# Side-chain swaps in a nanobody against YxiS

This site on YxiS, a Bacillaceae protein, poses a problem of mixed chemistry. Its helices present methionines, alanines and other nonpolar side chains, while acidic residues lie among them and in an adjoining loop. A binder has to cover the greasy surface while leaving those charges with water or a partner.

Target sequence: MKDRVIENYQRDEEMMILIFAQWCVNHDLNPVDIYERAYPSQKNNEALKKAIDLTVSKEEADHIPNETLLAALSMFGNEELAFVVSEIKKKG

Starting nanobody (VHH) sequence: QVQLVESGGGLVQAGGSLRLSCAASGRGANPDLTAWFRRAPGKEREFVAAIIDSGRMRYYTDSVKGRFTISRDHAKNTVSLQMNSLRPEDTAVYYCAAEDVDSDTGDLSVSWGQGTRVTVSA

The predicted pose of the binder on its target:
């Protein structure tokens, strides 16, 4: 039970994390810094490292609307990250 | 405000194919992000595939890559999931979800369909 939950969470995270990482690149934000603000006890996130390696420059990337990222985070239950992203959106 | 209706589920033998459809209607029925999730008996809901229209991006969970294809038909306002080479472990209720806007507040929300059952027999 516990192992299945962790495994499913990691699989579900890959799509959401890629969208999040690319959104950060598109806005000249450091995805590691933003992720750590939401989840300060989680270090060495391998899924985030992989997602960052898969990002492209903002000049090459298609636009990711803020609302699209927030919807993706909500679909996966990532409310802490959604909160941090929404706070950045307000300031910026 | 967006209403989602799934269809195309059914009983199929292993190795077979099914095409699921998610039709969006209502005000603002042009979501950018549409995703398929599934819930197998006794398991938690898991991600299957997603399409983001503005970026022409498609995502798949590893277990379905190469077998499932997500696509959008803008004329019909429909997102489809073509499922090939089906396996018994694909048995689940499949739900579509899409970004939405709360009509009263204008705030972001997510709409979910009622689900369509897929059963893959050995």
């Amino acid at each position: 039970m516990k192992d299945r939950v962790i495994e499913n969470y990691q699989r579900d995270e890959e799509m959401m994390i890629l969208i999040f990482a690319q959104w950060c690149v598109n806005h000249d934000l450091n995805p590691v810094d933003i992720y750590e603000r939401a989840y300060p006890s989680q270090k060495n996130n391998e899924a985030l490292k992989k997602a960052i390696d898969l990002t492209v420059s903002k000049e090459e990337a298609d636009h990711i609307p803020n609302e699209t990222l927030l919807a993706a985070l909500s679909m996966f239950g990532n409310e802490e990250l959604a909160f941090v992203v929404s706070e950045i959106k307000k300031k910026g | 405000q967006v209403q989602l209706v799934e269809s195309g589920g059914g009983l199929v033998q292993a190795g077979g194919s099914l095409r699921l459809s998610c039709a969006a209607s209502g005000r603002g029925a042009n979501p950018d992000l549409t995703a398929w999730f599934r819930r197998a008996p006794g398991k938690e809901r898991e991600f299957v595939a997603a399409i983001i229209d503005s970026g022409r991006m498609r995502y798949y969970t590893d277990s379905v890559k190469g077998r499932f294809t997500i696509s959008r038909d803008h004329a019909k306002n429909t997102v489809s999931l073509q499922m090939n080479s089906l396996r018994p472990e694909d048995t689940a209720v499949y739900y579509c979800a899409a970004e939405d806007v709360d009509s009263d507040t204008g705030d972001l929300s997510v709409s979910w369909g009622q689900g369509t059952r897929v059963t893959v027999s050995a």

All structures and binding outcomes here are computed rather than measured. Residues are numbered sequentially along each chain, with no antibody numbering scheme. Each variant makes one swap in the template, the best design so far, and is compared with it.

## Leu33Val

Leu33Val is predicted to reduce affinity sharply compared with the template. In CDR1, Leu33 rests against target Ala71, Ala72 and Met75, whereas the valine variant has no reliable pose. A shorter, beta-branched side chain may fail to reach this nonpolar patch. Leucine stays.

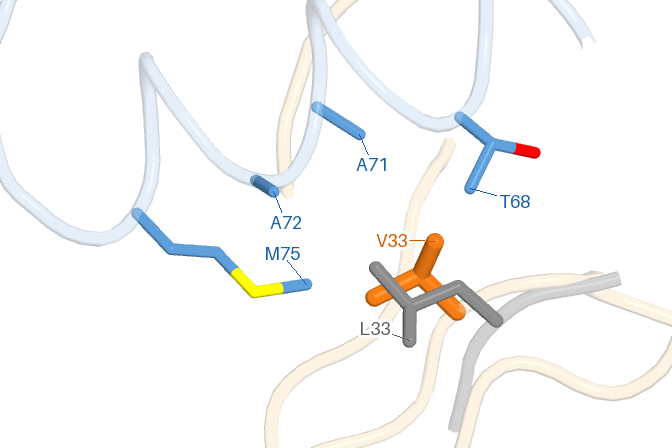
Leu33Val, with the old side chain in gray, the new one in orange, and target Thr68, Ala71, Ala72 and Met75 in blue. Only one of the repeated predictions is pictured each time, with dashes for its possible hydrogen bonds; the text follows the consensus of the predictions, so the two can differ.

## Leu33Asp

For Leu33Asp, the computed call is far worse. Leucine's fit against target Ala71, Ala72 and Met75 gives way to an uncertain placement of the binder. Burying a carboxylate on nonpolar side chains is probably too costly.

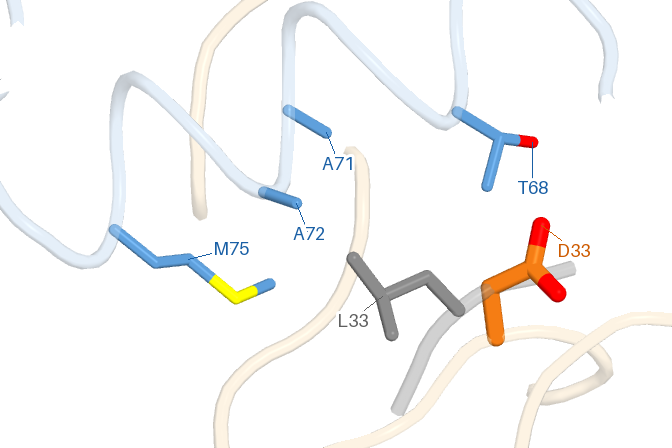
Leu33Asp laid onto the template's pose, beside target Thr68, Ala71, Ala72 and Met75.

## Ala98Tyr

Given Ala98Tyr, the variant is expected to roughly equal the template in binding. Either side chain at this CDR3 position only grazes target Met75. Elsewhere, binder Tyr59 loses target Leu18, and binder Glu46 comes near the like charge of target Asp12. The swap is not kept.

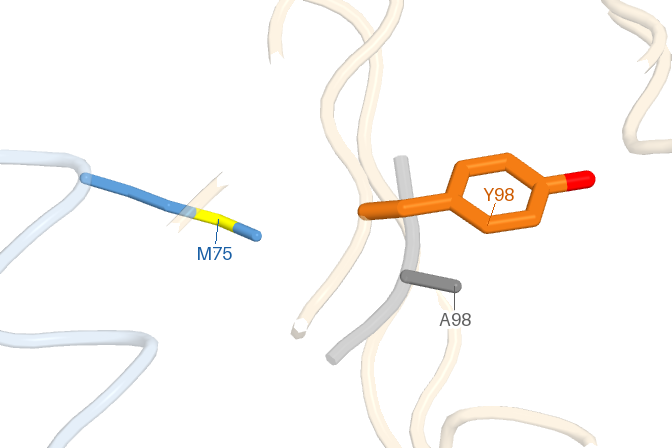
Ala98Tyr beside target Met75.

## Leu33Tyr

Carrying Leu33Tyr, the binder is predicted to attach less firmly. No dependable pose shows what replaces leucine's contacts with target Ala71, Ala72 and Met75. A rigid ring with a polar tip may suit the patch less well than an aliphatic chain.

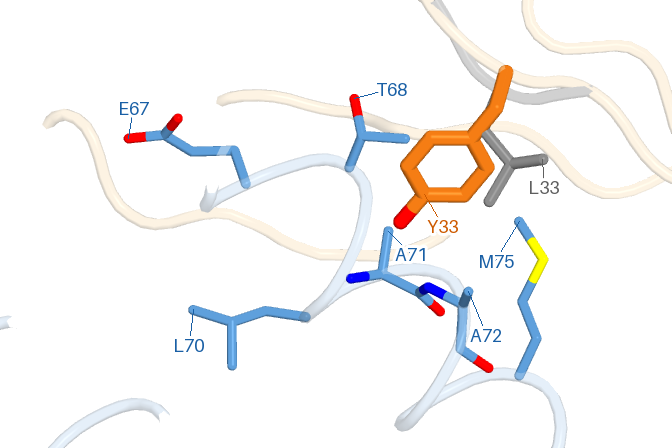
Leu33Tyr laid onto the template's pose, with target residues including Ala71, Ala72 and Met75.

## Arg56Gln

Arg56Gln is predicted to leave affinity about where it is. In this template, CDR2 Arg56 only brushes target Asp62, so there seems little to lose, although glutamine makes no lasting contact. Binder Glu46 again nears target Asp12. Arginine stays.

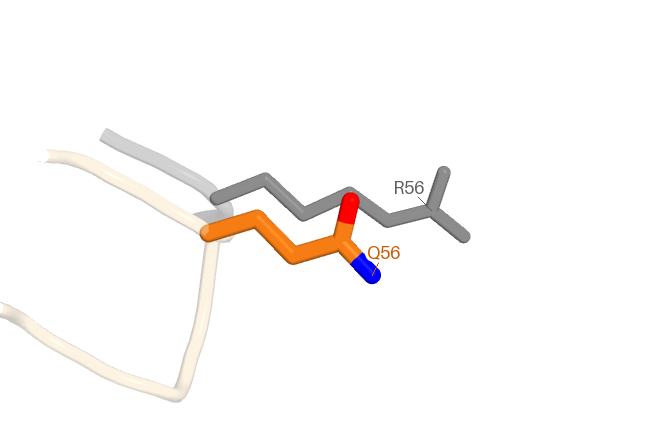
Arg56Gln, with no target residue close enough to draw.

## Gly28Asn

For Gly28Asn, the computed call is no real difference. Neither residue at this CDR1 position touches the target steadily, which probably explains the tolerance. Binder Glu46 approaches target Asp12 here too, and the template is unchanged.

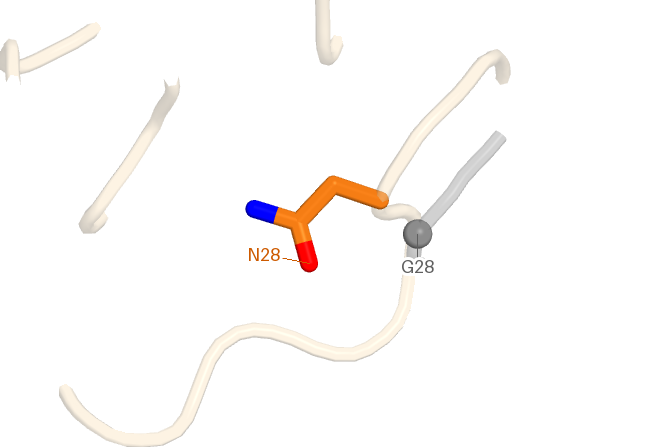
Gly28Asn, with no target residue within drawing range.

## Gly55Ile

Given Gly55Ile, the variant is expected to surpass the template in binding. Gly55 in CDR2 only skims target Asp62 and His63, while isoleucine settles against Asp62 and Ile64 in that loop. The added nonpolar surface apparently outweighs the losses nearby: binder Met57 leaves target Ile64, and binder Tyr59 leaves target Leu18 and Ile19. This variant becomes the template.

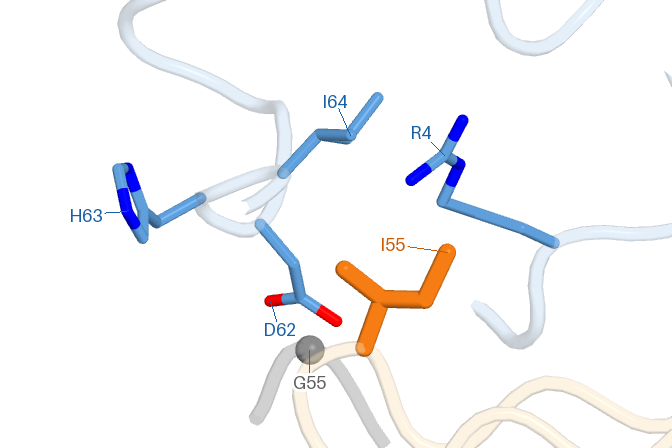
Gly55Ile with target Arg4, Asp62, His63 and Ile64.

## Glu99Asp

Carrying Glu99Asp, the binder is predicted to attach more firmly. CDR3 Glu99 hydrogen-bonds to target Thr68 in the starting design, but in the current template it only brushes target Glu67, Thr68, Ala71 and Met75. Aspartate keeps faint contact with the last two, and a salt bridge that the template makes between binder Arg56 and target Asp62 is lost.

These contacts do not readily explain the gain, though the shorter chain may hold its charge farther from target Glu67. The swap is carried forward.

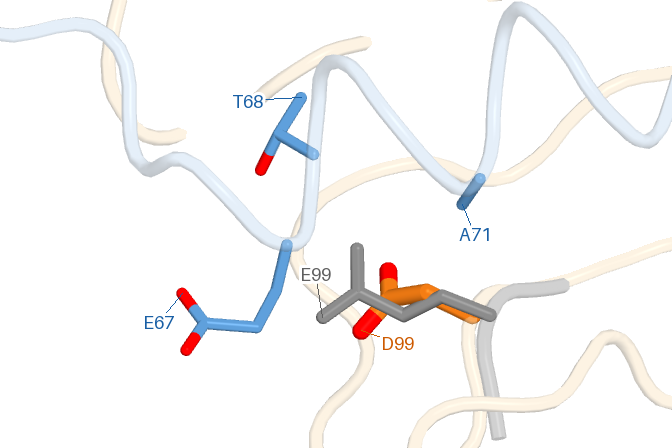
Glu99Asp with target Glu67, Thr68 and Ala71.

## Ala97Trp

Ala97Trp is predicted to reduce affinity greatly compared with the template. The methyl group of CDR3 Ala97 sits against target Met75, and with tryptophan the binder cannot be placed reliably. There is probably no room for an indole ring, and alanine stays.

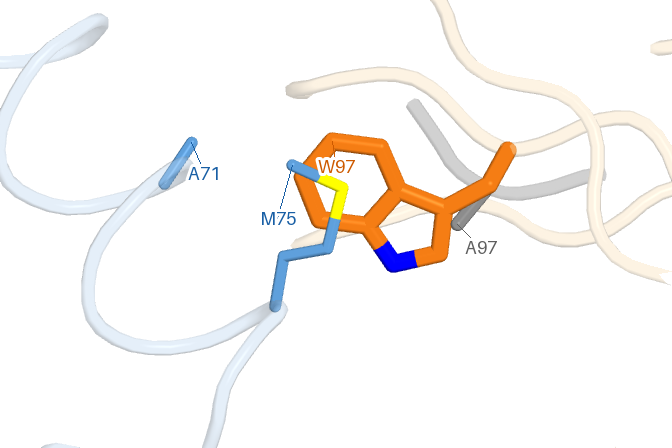
Ala97Trp with target Ala71 and Met75.

## Ser54Arg

For Ser54Arg, the computed call is far worse. Both residues at this CDR2 position lie against target Pro65, so the contacts alone do not explain the drop. A long, charged side chain may be hard to accommodate so close to the loop.

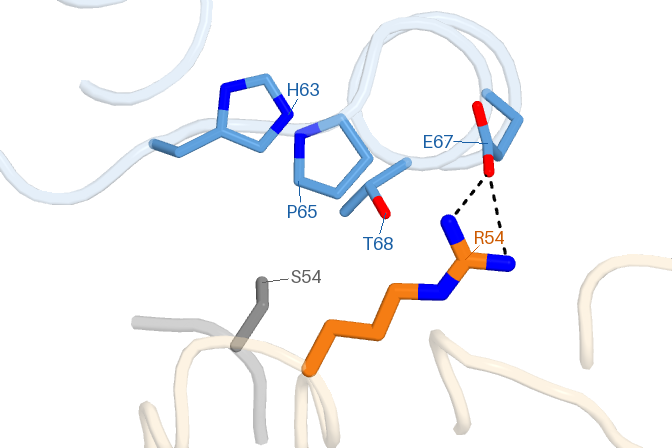
Ser54Arg with target His63, Pro65, Glu67 and Thr68.

## Ser54Thr

Given Ser54Thr, the variant is expected to fall short of the template in binding. Threonine retains both a hydroxyl and the contact with target Pro65. That one added methyl group is unfavorable suggests a tight space, or a backbone shape that resists beta branching.

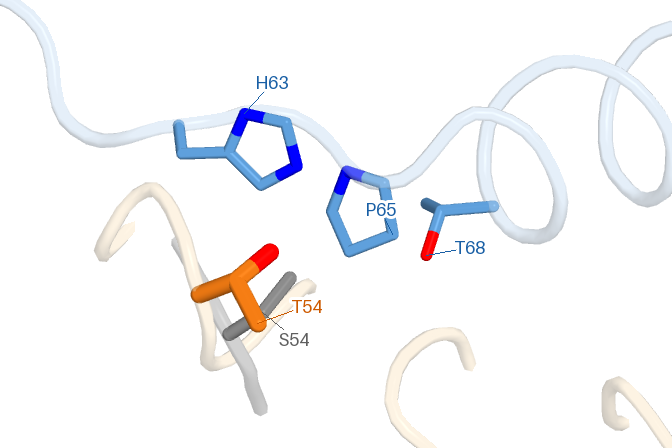
Ser54Thr with target His63, Pro65 and Thr68.

## Val110Leu

Carrying Val110Leu, the binder is predicted to attach much less firmly. CDR3 Val110 covers target Ala71 and Met75. Leucine keeps both and reaches target Ser74, but binder Ala97 loses target Met75. The longer chain may disturb the close fit around that methionine, and the return of the salt bridge from binder Arg56 to target Asp62 does not compensate.

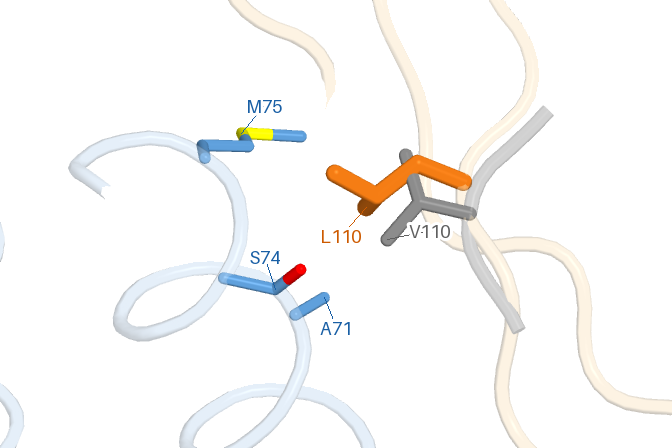
Val110Leu with target Ala71, Ser74 and Met75.

## Ser54Val

Ser54Val is predicted to weaken binding greatly, although the contact with target Pro65 persists. Valine resembles threonine in shape but lacks its hydroxyl, so the larger loss hints that polarity matters here as well as size.

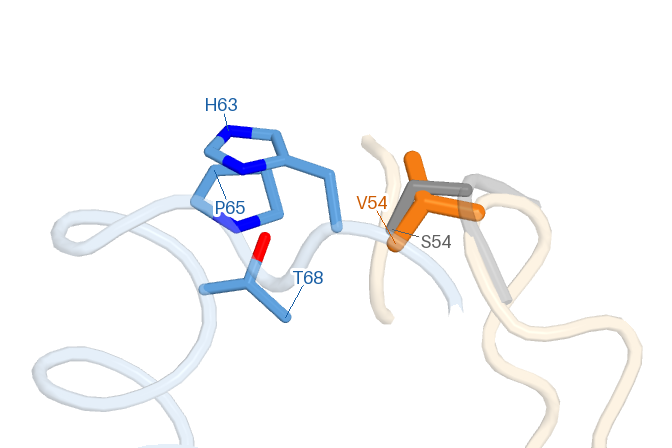
Ser54Val with target His63, Pro65 and Thr68.

## Leu108Val

For Leu108Val, the computed call is better. In the template, CDR3 Leu108 leans on target Glu67 and Leu70. Valine holds both and adds target Ala71, while binder Arg56 regains its salt bridge to target Asp62. The more compact side chain may let CDR3 sit closer to the helix. This swap joins the template.

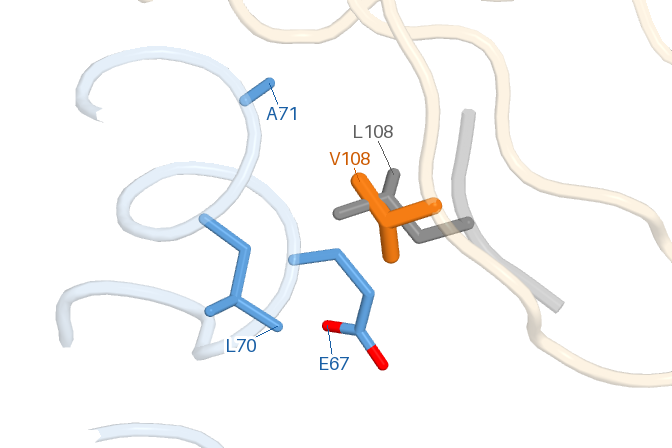
Leu108Val with target Glu67, Leu70 and Ala71.

## Val110Leu alongside Val108

Given Val110Leu, the variant is expected to fall far short of the updated template in binding. Leucine again adds target Ser74 to Ala71 and Met75, and binder Ala97 again loses target Met75. Binder Ala35 picks up that methionine, but binder Phe37 parts from target Phe76. A large loss with either residue at binder position 108 suggests that leucine itself fits poorly at 110.

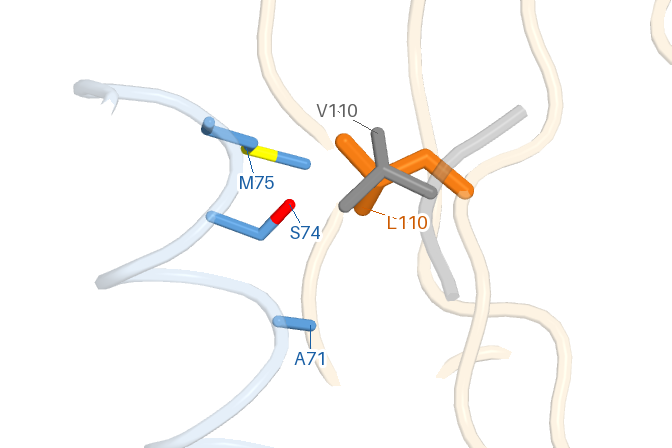
Val110Leu beside target Ala71, Ser74 and Met75.

## Ser54Tyr

Carrying Ser54Tyr, the binder is predicted to hold on much less firmly. Tyrosine keeps target Pro65 and reaches target His63, but binder Ile55 loses target Ile64. The ring may push its neighbor out of place, in keeping with the poor showing of every larger residue tried here.

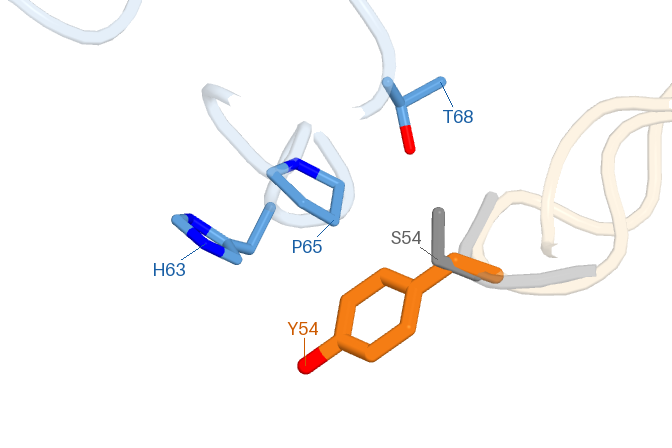
Ser54Tyr with target His63, Pro65 and Thr68.

## Ala35Trp

Ala35Trp is predicted to cut affinity sharply. CDR1 Ala35 makes only glancing contact with target Met75, and the tryptophan variant has no trustworthy pose. Light contact need not mean spare room: the ring probably crowds the binder residues gathered around that methionine.

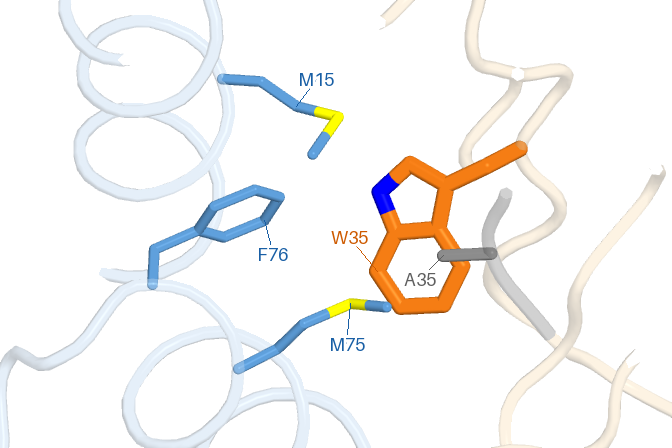
Ala35Trp with target Met15, Met75 and Phe76.

## Leu33Phe

For Leu33Phe, the computed call is worse. Phenylalanine keeps target Ala72 and Met75 but trades target Ala71 for Thr68. Meanwhile, binder Met57 gains target Met15 and binder Ile55 loses target Ile64. Being nonpolar is apparently not enough at this position, where leucine's length and shape also seem to count. Leucine stays.

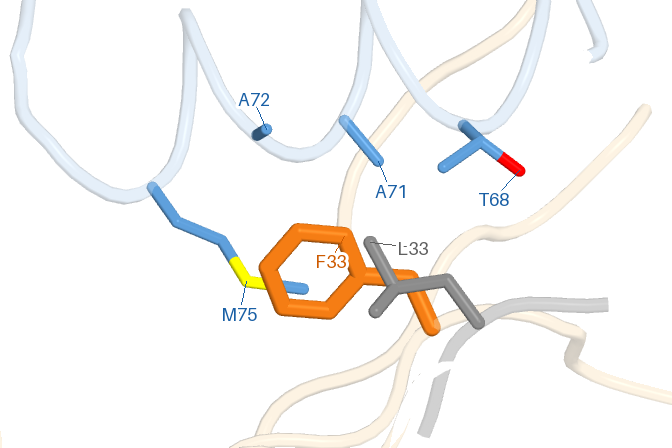
Leu33Phe with target Thr68, Ala71, Ala72 and Met75.

## Gly55Ile/Glu99Asp/Leu108Val

The best design in the series carries Gly55Ile/Glu99Asp/Leu108Val. It is predicted to bind far better than the starting design, and its interface is modelled with confidence.

Final sequence: QVQLVESGGGLVQAGGSLRLSCAASGRGANPDLTAWFRRAPGKEREFVAAIIDSIRMRYYTDSVKGRFTISRDHAKNTVSLQMNSLRPEDTAVYYCAADDVDSDTGDVSVSWGQGTRVTVSA

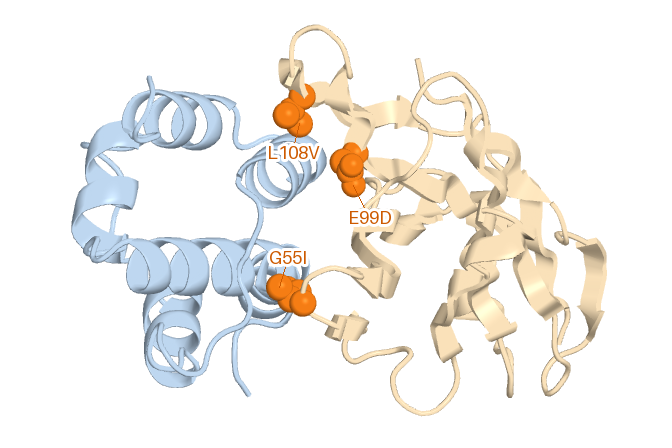
The whole final complex, with the target in pale blue, the binder in pale orange and the Gly55Ile/Glu99Asp/Leu108Val side chains as orange spheres.

## What YxiS wants from a binder

The predictions favor a closely fitted nonpolar surface around target Met75, supplied by binder Leu33, Phe37, Ala97 and Val110. Leucine outperforms every alternative tried at 33, and valine is preferred to leucine at both 110 and 108, the latter covering target Glu67, Leu70 and Ala71.

Along the target loop, they favor a small, polar Ser54 against target Pro65 and a nonpolar Ile55 against target Asp62 and Ile64. Binder Arg56 pairs with target Asp62, but that salt bridge does not track the outcomes. At binder position 99, the shorter acid is preferred.

The modelled interface also rests on positions that are never varied here. Binder Phe47, Ala50 and Tyr59 surround target Met15, both binder Phe37 and Phe47 meet target Phe76, and binder Ile52 touches target Ile19 and Thr68. Binder Asp32 and Tyr59 hydrogen-bond to target Thr68 and Glu14, respectively.

The predictions argue against tryptophan at binder positions 35 and 97, larger residues at 54, and shortened, acidic or aromatic side chains at 33. The swaps tried at 28, 56 and 98 make little difference. Added bulk is favored only at 55, where glycine leaves the target loop largely uncovered.